The binder covered a surface of an archaeal dUMP-forming dCTP deaminase made up of several β-strands, their adjoining loops and a short acidic helix near the N-terminus.

Target sequence: MPKEEDIGAAGVDLTLDSKFWVFKDDLQGKTVDLSRLGFREATKEVRQKSITLEPGEMCLGITKEKITLPPDIMGSLEGRSRYARMGLAVHITSSLVQPGSSNHQVLEIVNFAPFAITIKEGMKISQVVFERLETRSTKPYALFGSIAKKQ

Starting minibinder, 85 residues: MSDRRERLRRRLRFPRRRRYTGRIKGKTVTVSLLTLKNGENAFTVTIRDDETGDITIFLIRDEDDLDRHFPEEDADDILDLIDKV

Structure prediction before any mutation:
């Protein structure tokens, strides 16, 4: 079982802040047309030390840390397996931290477990690994076009 | 100035520890060794404002990265912490 730094990129732990966005209560049980209602209208911002998600419930969270990257380094957000194994999904869609950016990371947090899950400010909710953007390839695709097919 | 480049490169190549935490002007600053996915070594410089709790992580691979993010005085203070890695 590999556990050393030398088999993977070192990650930086990111911690959950006390700011959350939760869906408004009046949407409960309704059908929402996503072409007409966005997350800003559908959620309210709250600040609290913890939030309890019932089975199937989702919130947005944000990291305490702001990540500032040079223009030639990208980041990849990753969830933590220990939480995923308990049914807690973190960041559903975008894992990319853009090169040259300086942002906190917004997280989509979903409870897929059949029990309620409490998440708390300060927990290490995700991590980020960093990669230098690939320079121009040293092996151009069209060096000899038909040669690249099936040699 | 030329001294900064050599000091930073030395700590990246010959570290004595993986991280060091110090204080600079009301901020708690942690310098940590990091290995990028391509195997390149760098520092993270994590700065926590002690009053507001604001936390920013910078990635520092060389003097250019350091100068990009920090005015000269702050860059010198951070490099002093890097020297302790």
């Amino acid at each position: 079982m590999p556990k050393e730094e030398d088999i993977g990129a070192a990650g930086v732990d990111l911690t959950l802040d006390s700011k959350f966005w939760v869906f408004k209560d009046d949407l409960q049980g309704k059908t929402v047309d996503l072409s007409r209602l966005g997350f800003r209208e559908a959620t309210k911002e709250v600040r609290q030390k913890s939030i309890t998600l019932e089975p199937g419930e989702m919130c947005l969270g944000i990291t305490k840390e702001k990540i500032t990257l040079p223009p030639d380094i990208m980041g990849s957000l990753e969830g933590r397996s220990r939480y995923a194994r308990m049914g807690l999904a973190v960041h559903i869609t975008s894992s990319l931290v853009q090169p040259g950016s300086s942002n906190h990371q917004v997280l989509e947090i979903v409870n897929f477990a059949p029990f309620a899950i409490t998440i708390k400010e300060g927990m290490k909710i995700s991590q980020v690994v960093f990669e230098r953007l690939e320079t121009r390839s040293t092996k151009p695709y069209a060096l000899f076009g038909s040669i690249a097919k099936k040699q | 100035m030329s001294d900064r480049r050599e000091r930073l490169r030395r700590r990246l190549r010959f570290p004595r520890r993986r991280r060091y935490t110090g204080r600079i002007k009301g901020k708690t600053v942690t310098v940590s060794l990091l290995t990028l996915k391509n195997g390149e070594n760098a520092f993270t410089v994590t700065i926590r404002d002690d009053e507001t709790g604001d936390i920013t992580i910078f990635l520092i691979r060389d003097e250019d990265d350091l100068d990009r993010h920090f005015p000269e005085e702050d860059a010198d203070d951070i490099l002093d912490l890097i020297d302790k890695v």

All complexes were modelled, and all binding outcomes were predicted from them rather than measured. Changes were made only in the binder, and each candidate was compared with the parent sequence, the best design at that point.

## Candidate 1

The predicted effect on affinity of R to Q at position 18 and I to Q at position 55 was detrimental. The binder's loop residue 18 exchanged its salt bridge with target E5 for contact with target I7. In strand 4, Q55 still touched target E65 and kept its backbone hydrogen bond to K66, so the lost charge pair was the more visible possible cause.

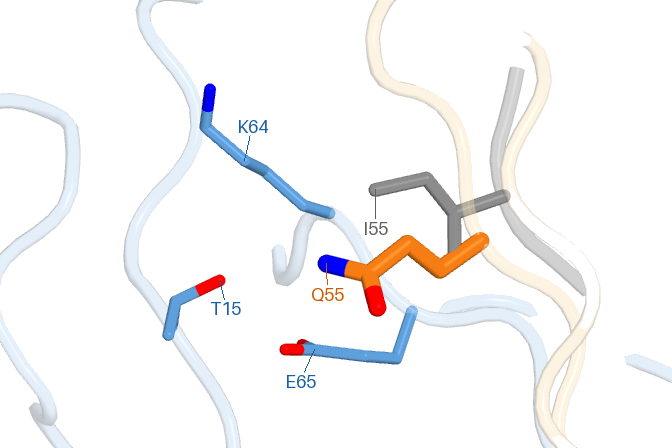
I to Q at position 55, with the old side chain in gray, the new one in orange and target T15, K64 and E65 in blue. Only one of the repeated predictions is pictured each time, with dashes for its possible hydrogen bonds; the text goes by what most predictions agree on, which may be fewer bonds.

## Candidate 2

Changing L to W at position 34 and I to Y at position 57 greatly lowered predicted affinity. In the parent sequence, L34 in strand 2 lay against target A10 and F130, while I57 in strand 4 made backbone hydrogen bonds with target K66 and T68. The candidate could not be placed reliably, perhaps because the aromatic rings needed too much room.

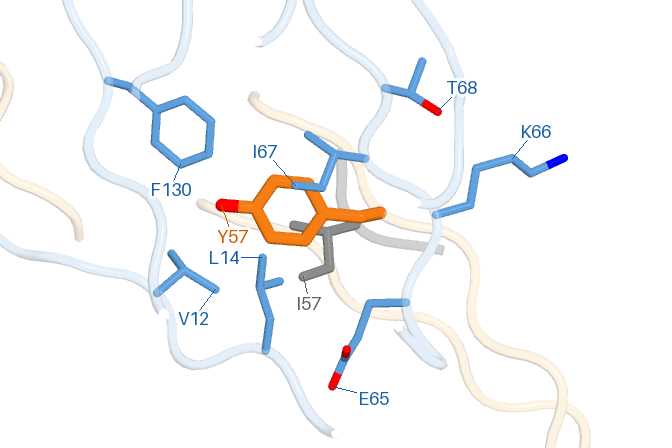
I to Y at position 57, overlaid on the parent pose near target V12, L14, I67 and F130.

## Candidate 3

Against the parent sequence, R to Q at position 18 with I to V at position 57 lost heavily on predicted affinity. No dependable binding arrangement emerged. Candidate 1 shared the glutamine and suffered less, which cast suspicion on shortening I57, a residue that had rested against target E65.

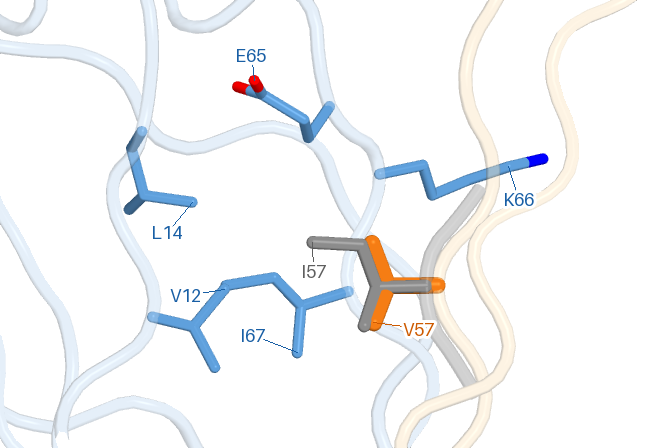
I to V at position 57, overlaid on the parent pose near target V12, L14 and E65.

## Candidate 4

Under L to M at position 59 and R to E at position 61, modelled affinity went down sharply. Both residues, in strand 4 and the following loop, left target P70, and residue 61 switched its salt bridge from target D72 to R132. The binder shifted, and its K37 lost a backbone hydrogen bond to target F130. The new charge pair apparently could not offset this disruption.

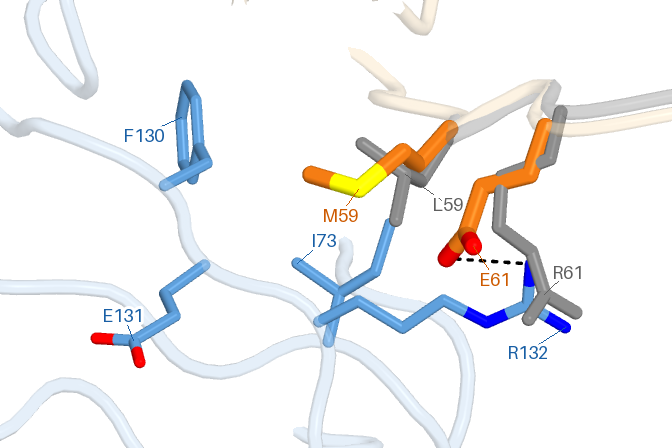
L to M at position 59 and R to E at position 61 near target I73, F130 and R132, with the parent overlaid on the new pose.

## Candidate 5

For K to R at position 37, essentially no effect on affinity was expected. This loop residue kept its contact with target V129, backbone bond to F130 and salt bridge with E131. Arginine also paired with target E78, without evident benefit.

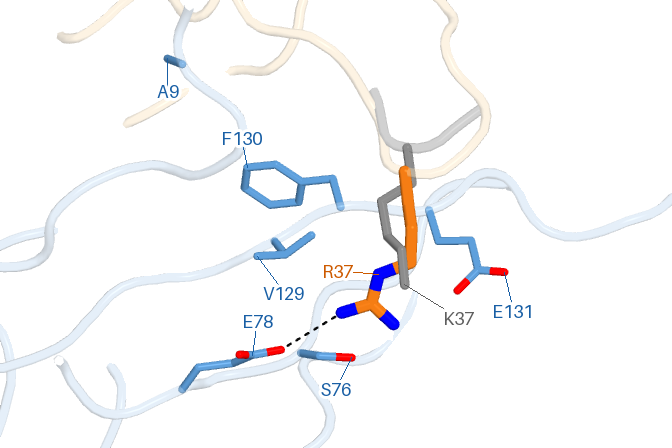
K to R at position 37 beside target E78, V129, F130 and E131.

## Candidate 6

Changing I to Y at position 55 and R to V at position 61 lowered predicted affinity. Binder Y55 preserved the earlier contacts, while V61 stayed against target P70 and I73 but could not form the salt bridge with D72. That loss may have outweighed new contacts between binder strand 2 and target G8 and A9.

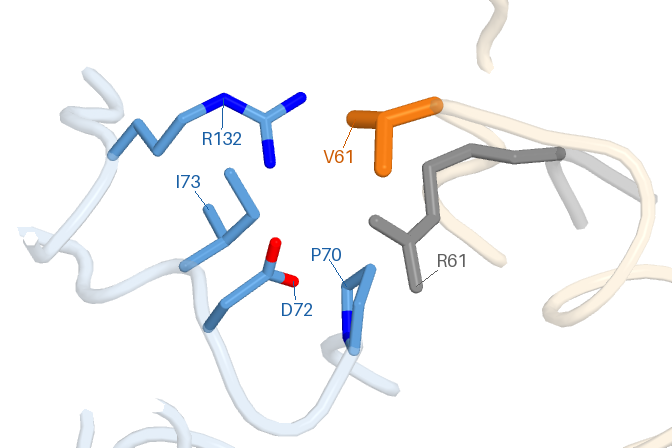
R to V at position 61 beside target P70, D72, I73 and R132.

## Candidate 7

The candidate with T to M at position 35 and I to Y at position 57 fell far behind the parent sequence in computed affinity. Binder residue 35 still only grazed the target. Tyrosine added contacts with target V12 and I67, but the binder moved and its R61 left target P70, suggesting that the ring fitted only by displacing it.

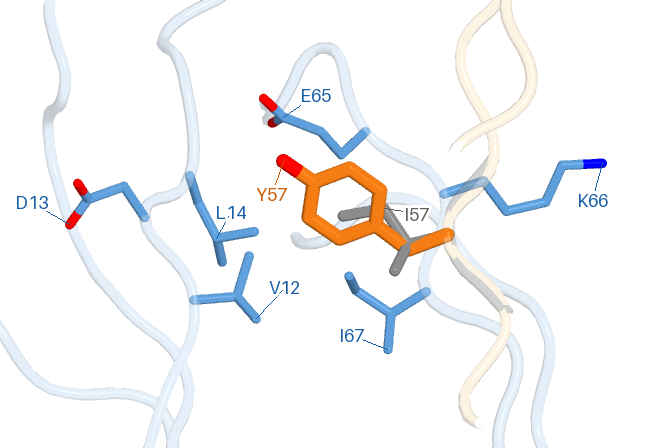
I to Y at position 57 among target V12, L14, E65 and I67.

## Candidate 8

With I to V at position 57 and R to E at position 61, predicted affinity dropped steeply. The binder sat differently, with V57 losing its backbone bond to target K66 and meeting L69 and F130. Binder E61 paired with target R132 but lay near the similarly charged D72, a likely source of repulsion.

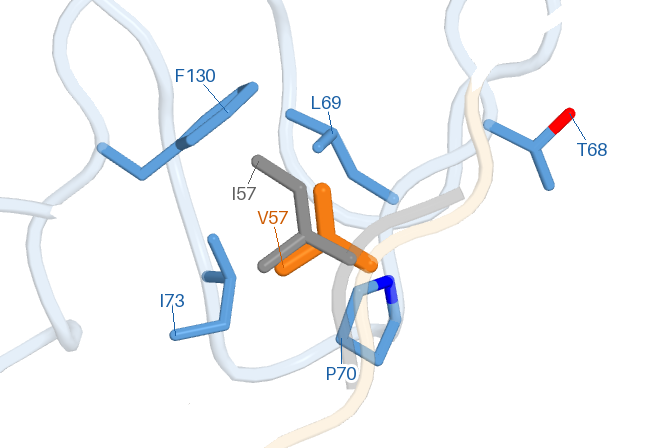
I to V at position 57 near target T68, L69 and F130, with the parent overlaid on the new pose.

## Candidate 9

The predicted effect on affinity of L to V at position 34 and T to A at position 35 was beneficial. Binder V34 only skimmed target G8 to V12, but A35 gained a backbone hydrogen bond with target A9, and binder L59 reached target F130. Smaller side chains may have let strand 2 approach this glycine- and alanine-rich loop. Both changes were carried forward.

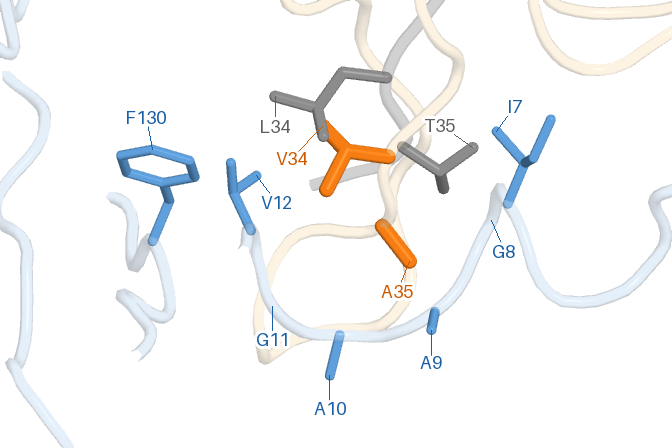
L to V at position 34 and T to A at position 35 beside target I7 to V12 and F130.

## Candidate 10

Changing I to Q at position 57 and L to F at position 59 severely reduced predicted affinity. No trustworthy complex was obtained. A polar amide may have been a poor substitute for isoleucine, or phenylalanine too large for the space that leucine had occupied against target I73 and F130.

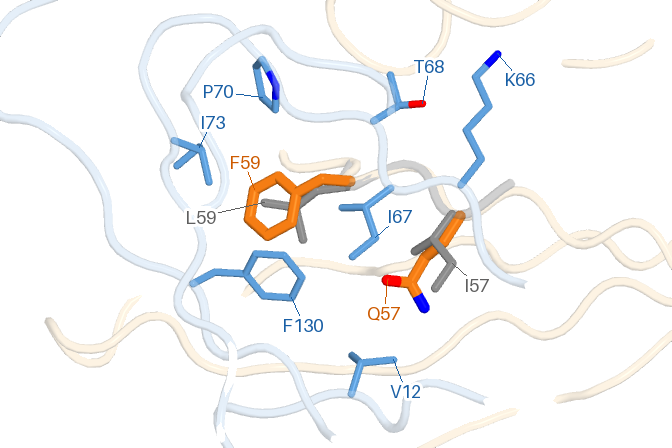
I to Q at position 57 and L to F at position 59 near target I67, T68, I73 and F130.

## Candidate 11

Against the parent sequence, R to D at position 5 with Y to S at position 20 won on predicted affinity. Neither site, in helix 1 and strand 1 respectively, touched the target consistently before or after, so the benefit was presumably indirect. Binder P15 gained contact with target D6 and binder L33 a backbone bond to target A9, although binder R68 left target P71. Both changes were kept.

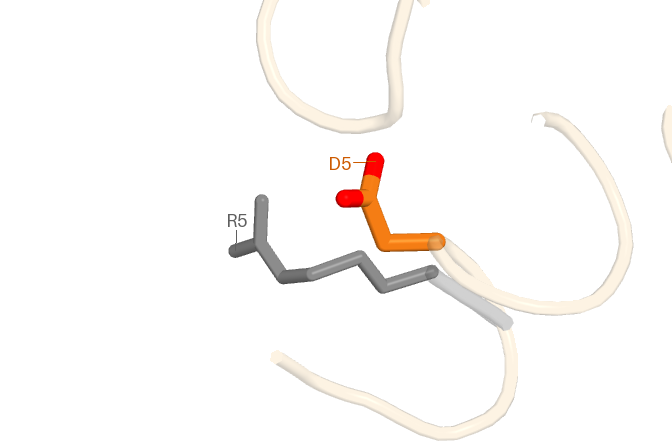
R to D at position 5, with no target residue near enough to be drawn.

## Candidate 12

Under L to V at position 33 and A to V at position 35, modelled affinity held about steady. Both valines still touched target G8 and bonded to A9 through the backbone, an interaction that needs no particular side chain. Binder L59 gained target L69, while contact with target D6 and the salt bridge to target E131 lapsed. The parent sequence was retained.

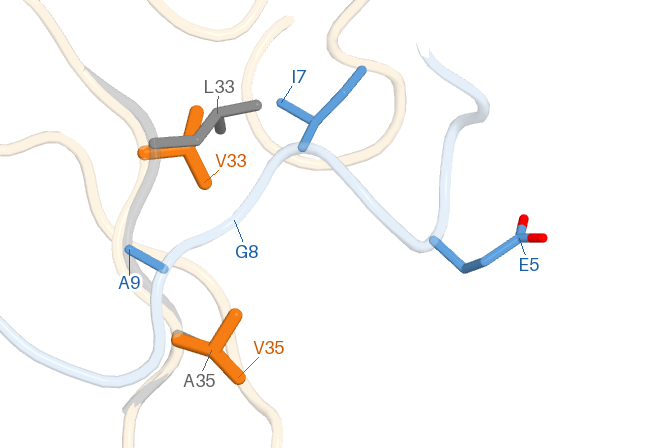
L to V at position 33 and A to V at position 35 beside target I7, G8 and A9.

## Candidate 13

The expected effect on affinity of R to Y at position 17 and E to R at position 40 was detrimental. Loop residue 17 made no lasting target contact in either form. The charge reversal in strand 3 removed the salt bridge between binder E40 and target R132, the likelier cause.

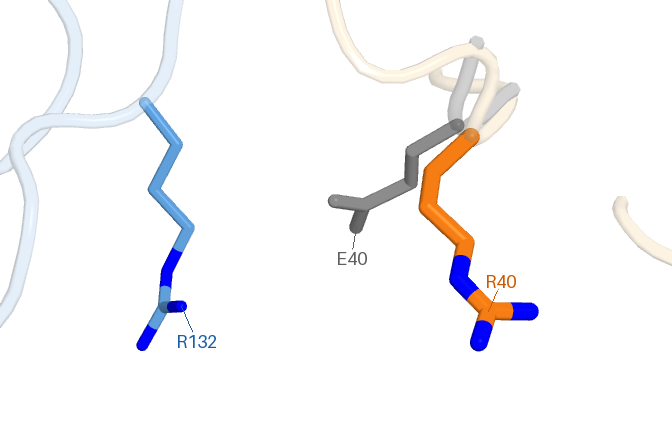
E to R at position 40 near target R132.

## Candidate 14

Changing R to K at position 18 and I to D at position 57 greatly lowered computed affinity. The binder's placement became uncertain. Lysine preserved the positive charge that had lain near target E5, whereas aspartate put an acid where isoleucine had touched target E65, plausibly causing repulsion.

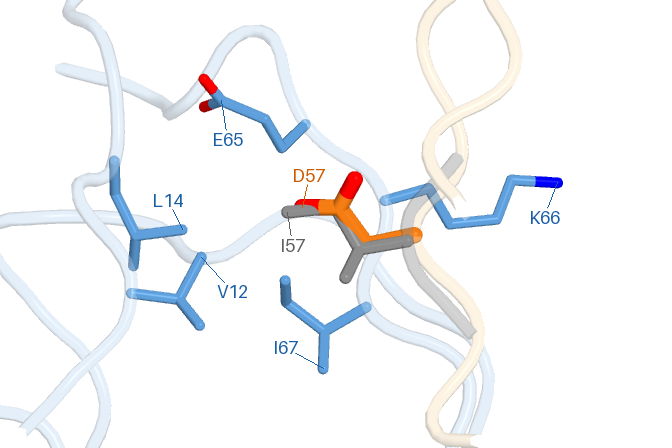
I to D at position 57 near target V12, L14, E65 and I67.

## Candidate 15

The candidate with R to M at position 16 and F to Y at position 58 roughly tied with the parent sequence on predicted affinity. Loop residue 16 remained without a stable target partner, and either ring in strand 4 rested on target T68, so the hydroxyl seemed to add little. Neither change was kept.

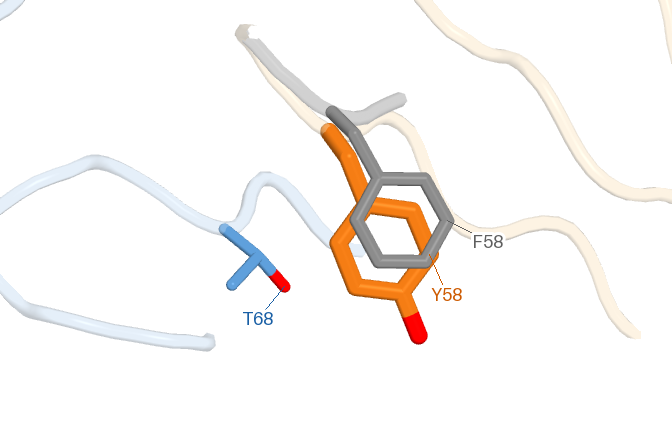
F to Y at position 58 beside target T68.

## Candidate 16

Under H to N at position 69, predicted affinity went up. This helix 2 residue only brushed target T68 in either form, so its own contacts did not explain the gain. Neighbouring binder R68 regained contact with target P71, perhaps because the smaller side chain let the helix settle. The change was carried forward.

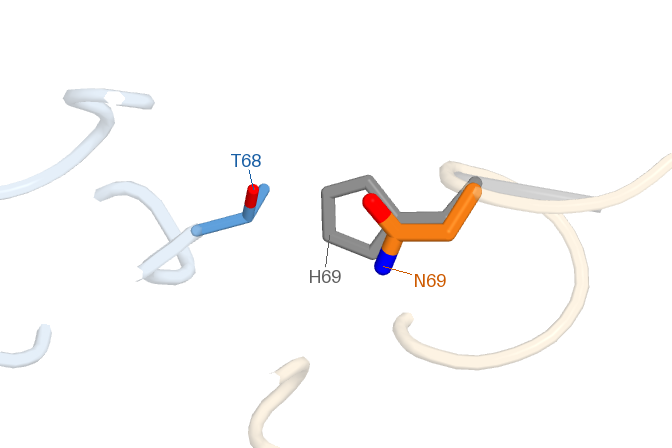
H to N at position 69 near target T68.

## Candidate 17

For S to A at position 32 and K to R at position 37, no appreciable effect on affinity was expected. Residue 32 in strand 2 did not engage the target steadily in either form. Binder R37 added a hydrogen bond to target S76 and a salt bridge with E78, possibly offset by the cost of shedding water. The parent sequence stood.

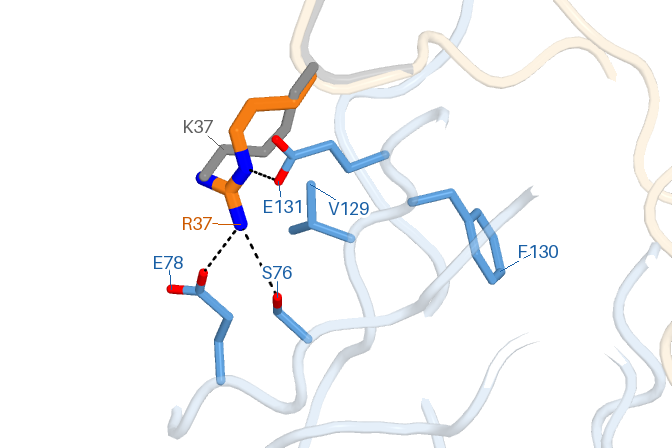
K to R at position 37 beside target S76, E78 and E131.

## Candidate 18

Changing R to L at position 61 and R to Y at position 68 lowered modelled affinity. Binder L61 kept target I73 but lost P70 and the salt bridge with D72. The binder shifted, and its residue 68 moved from target P71 to Y141 and F144, aromatic contacts that apparently did not compensate.

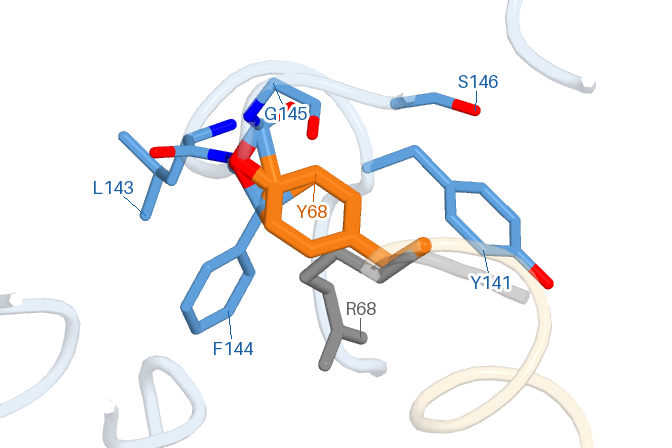
R to Y at position 68 near target Y141 and F144, with the parent overlaid on the new pose.

## Candidate 19

Against the parent sequence, R to Q at position 18 with I to W at position 55 lost on predicted affinity. Glutamine gave up arginine's hydrogen bonds to the backbone of target E5 and I7. Tryptophan reached target K64, but binder L33, N41 and L59 lost hydrogen bonds to target A9, G8 and T68 respectively, suggesting a wider loosening.

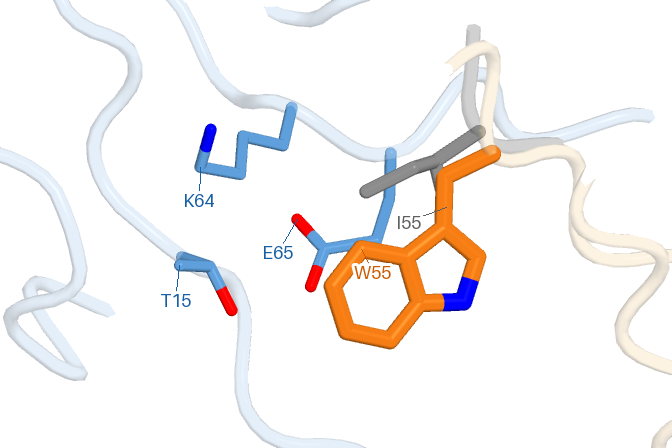
I to W at position 55 beside target T15, K64 and E65.

## Final design

The best design combined the changes from candidates 9, 11 and 16: L to V at position 34, T to A at position 35, R to D at position 5, Y to S at position 20 and H to N at position 69. Its predicted binding was far better than that of the starting design.

Final sequence: MSDRDERLRRRLRFPRRRRSTGRIKGKTVTVSLVALKNGENAFTVTIRDDETGDITIFLIRDEDDLDRNFPEEDADDILDLIDKV

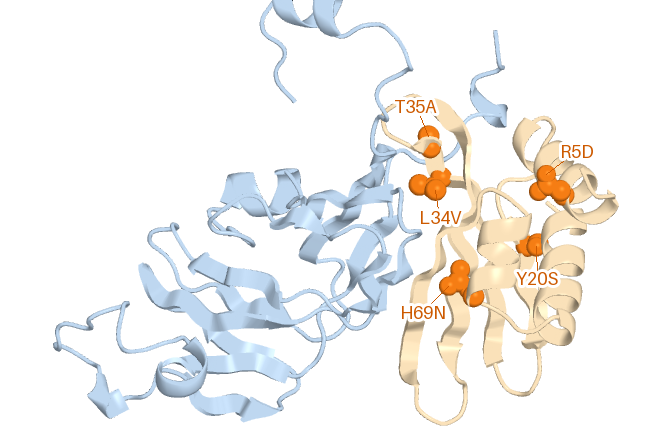
The final complex, with the target in pale blue, the binder in pale orange and side chains that differ from the start as orange spheres.

The predictions favored a binder whose strand 4 paired with the backbone of target K66 and T68, with isoleucine at binder positions 55 and 57, phenylalanine or tyrosine at 58, and leucine at 59 against target P70, I73 and F130. In strand 2, they favored compact nonpolar residues at 34 and 35, backbone bonds from 33 and 35 to target A9, and L36 against target F130. Asparagine was preferred to histidine at binder position 69.

Around these strands, the favored charges complemented the target: arginine at binder position 18 near the acidic helix, lysine or arginine at 37 for target E131, glutamate at 40 for target R132, and arginine at 61 for target D72. The predictions argued against removing or reversing these charges, against replacing binder I55 or L59, and above all against replacing I57, where larger, smaller, polar and acidic residues all accompanied large losses. Each unfavorable change came paired with another, however, so individual contributions remained inferences.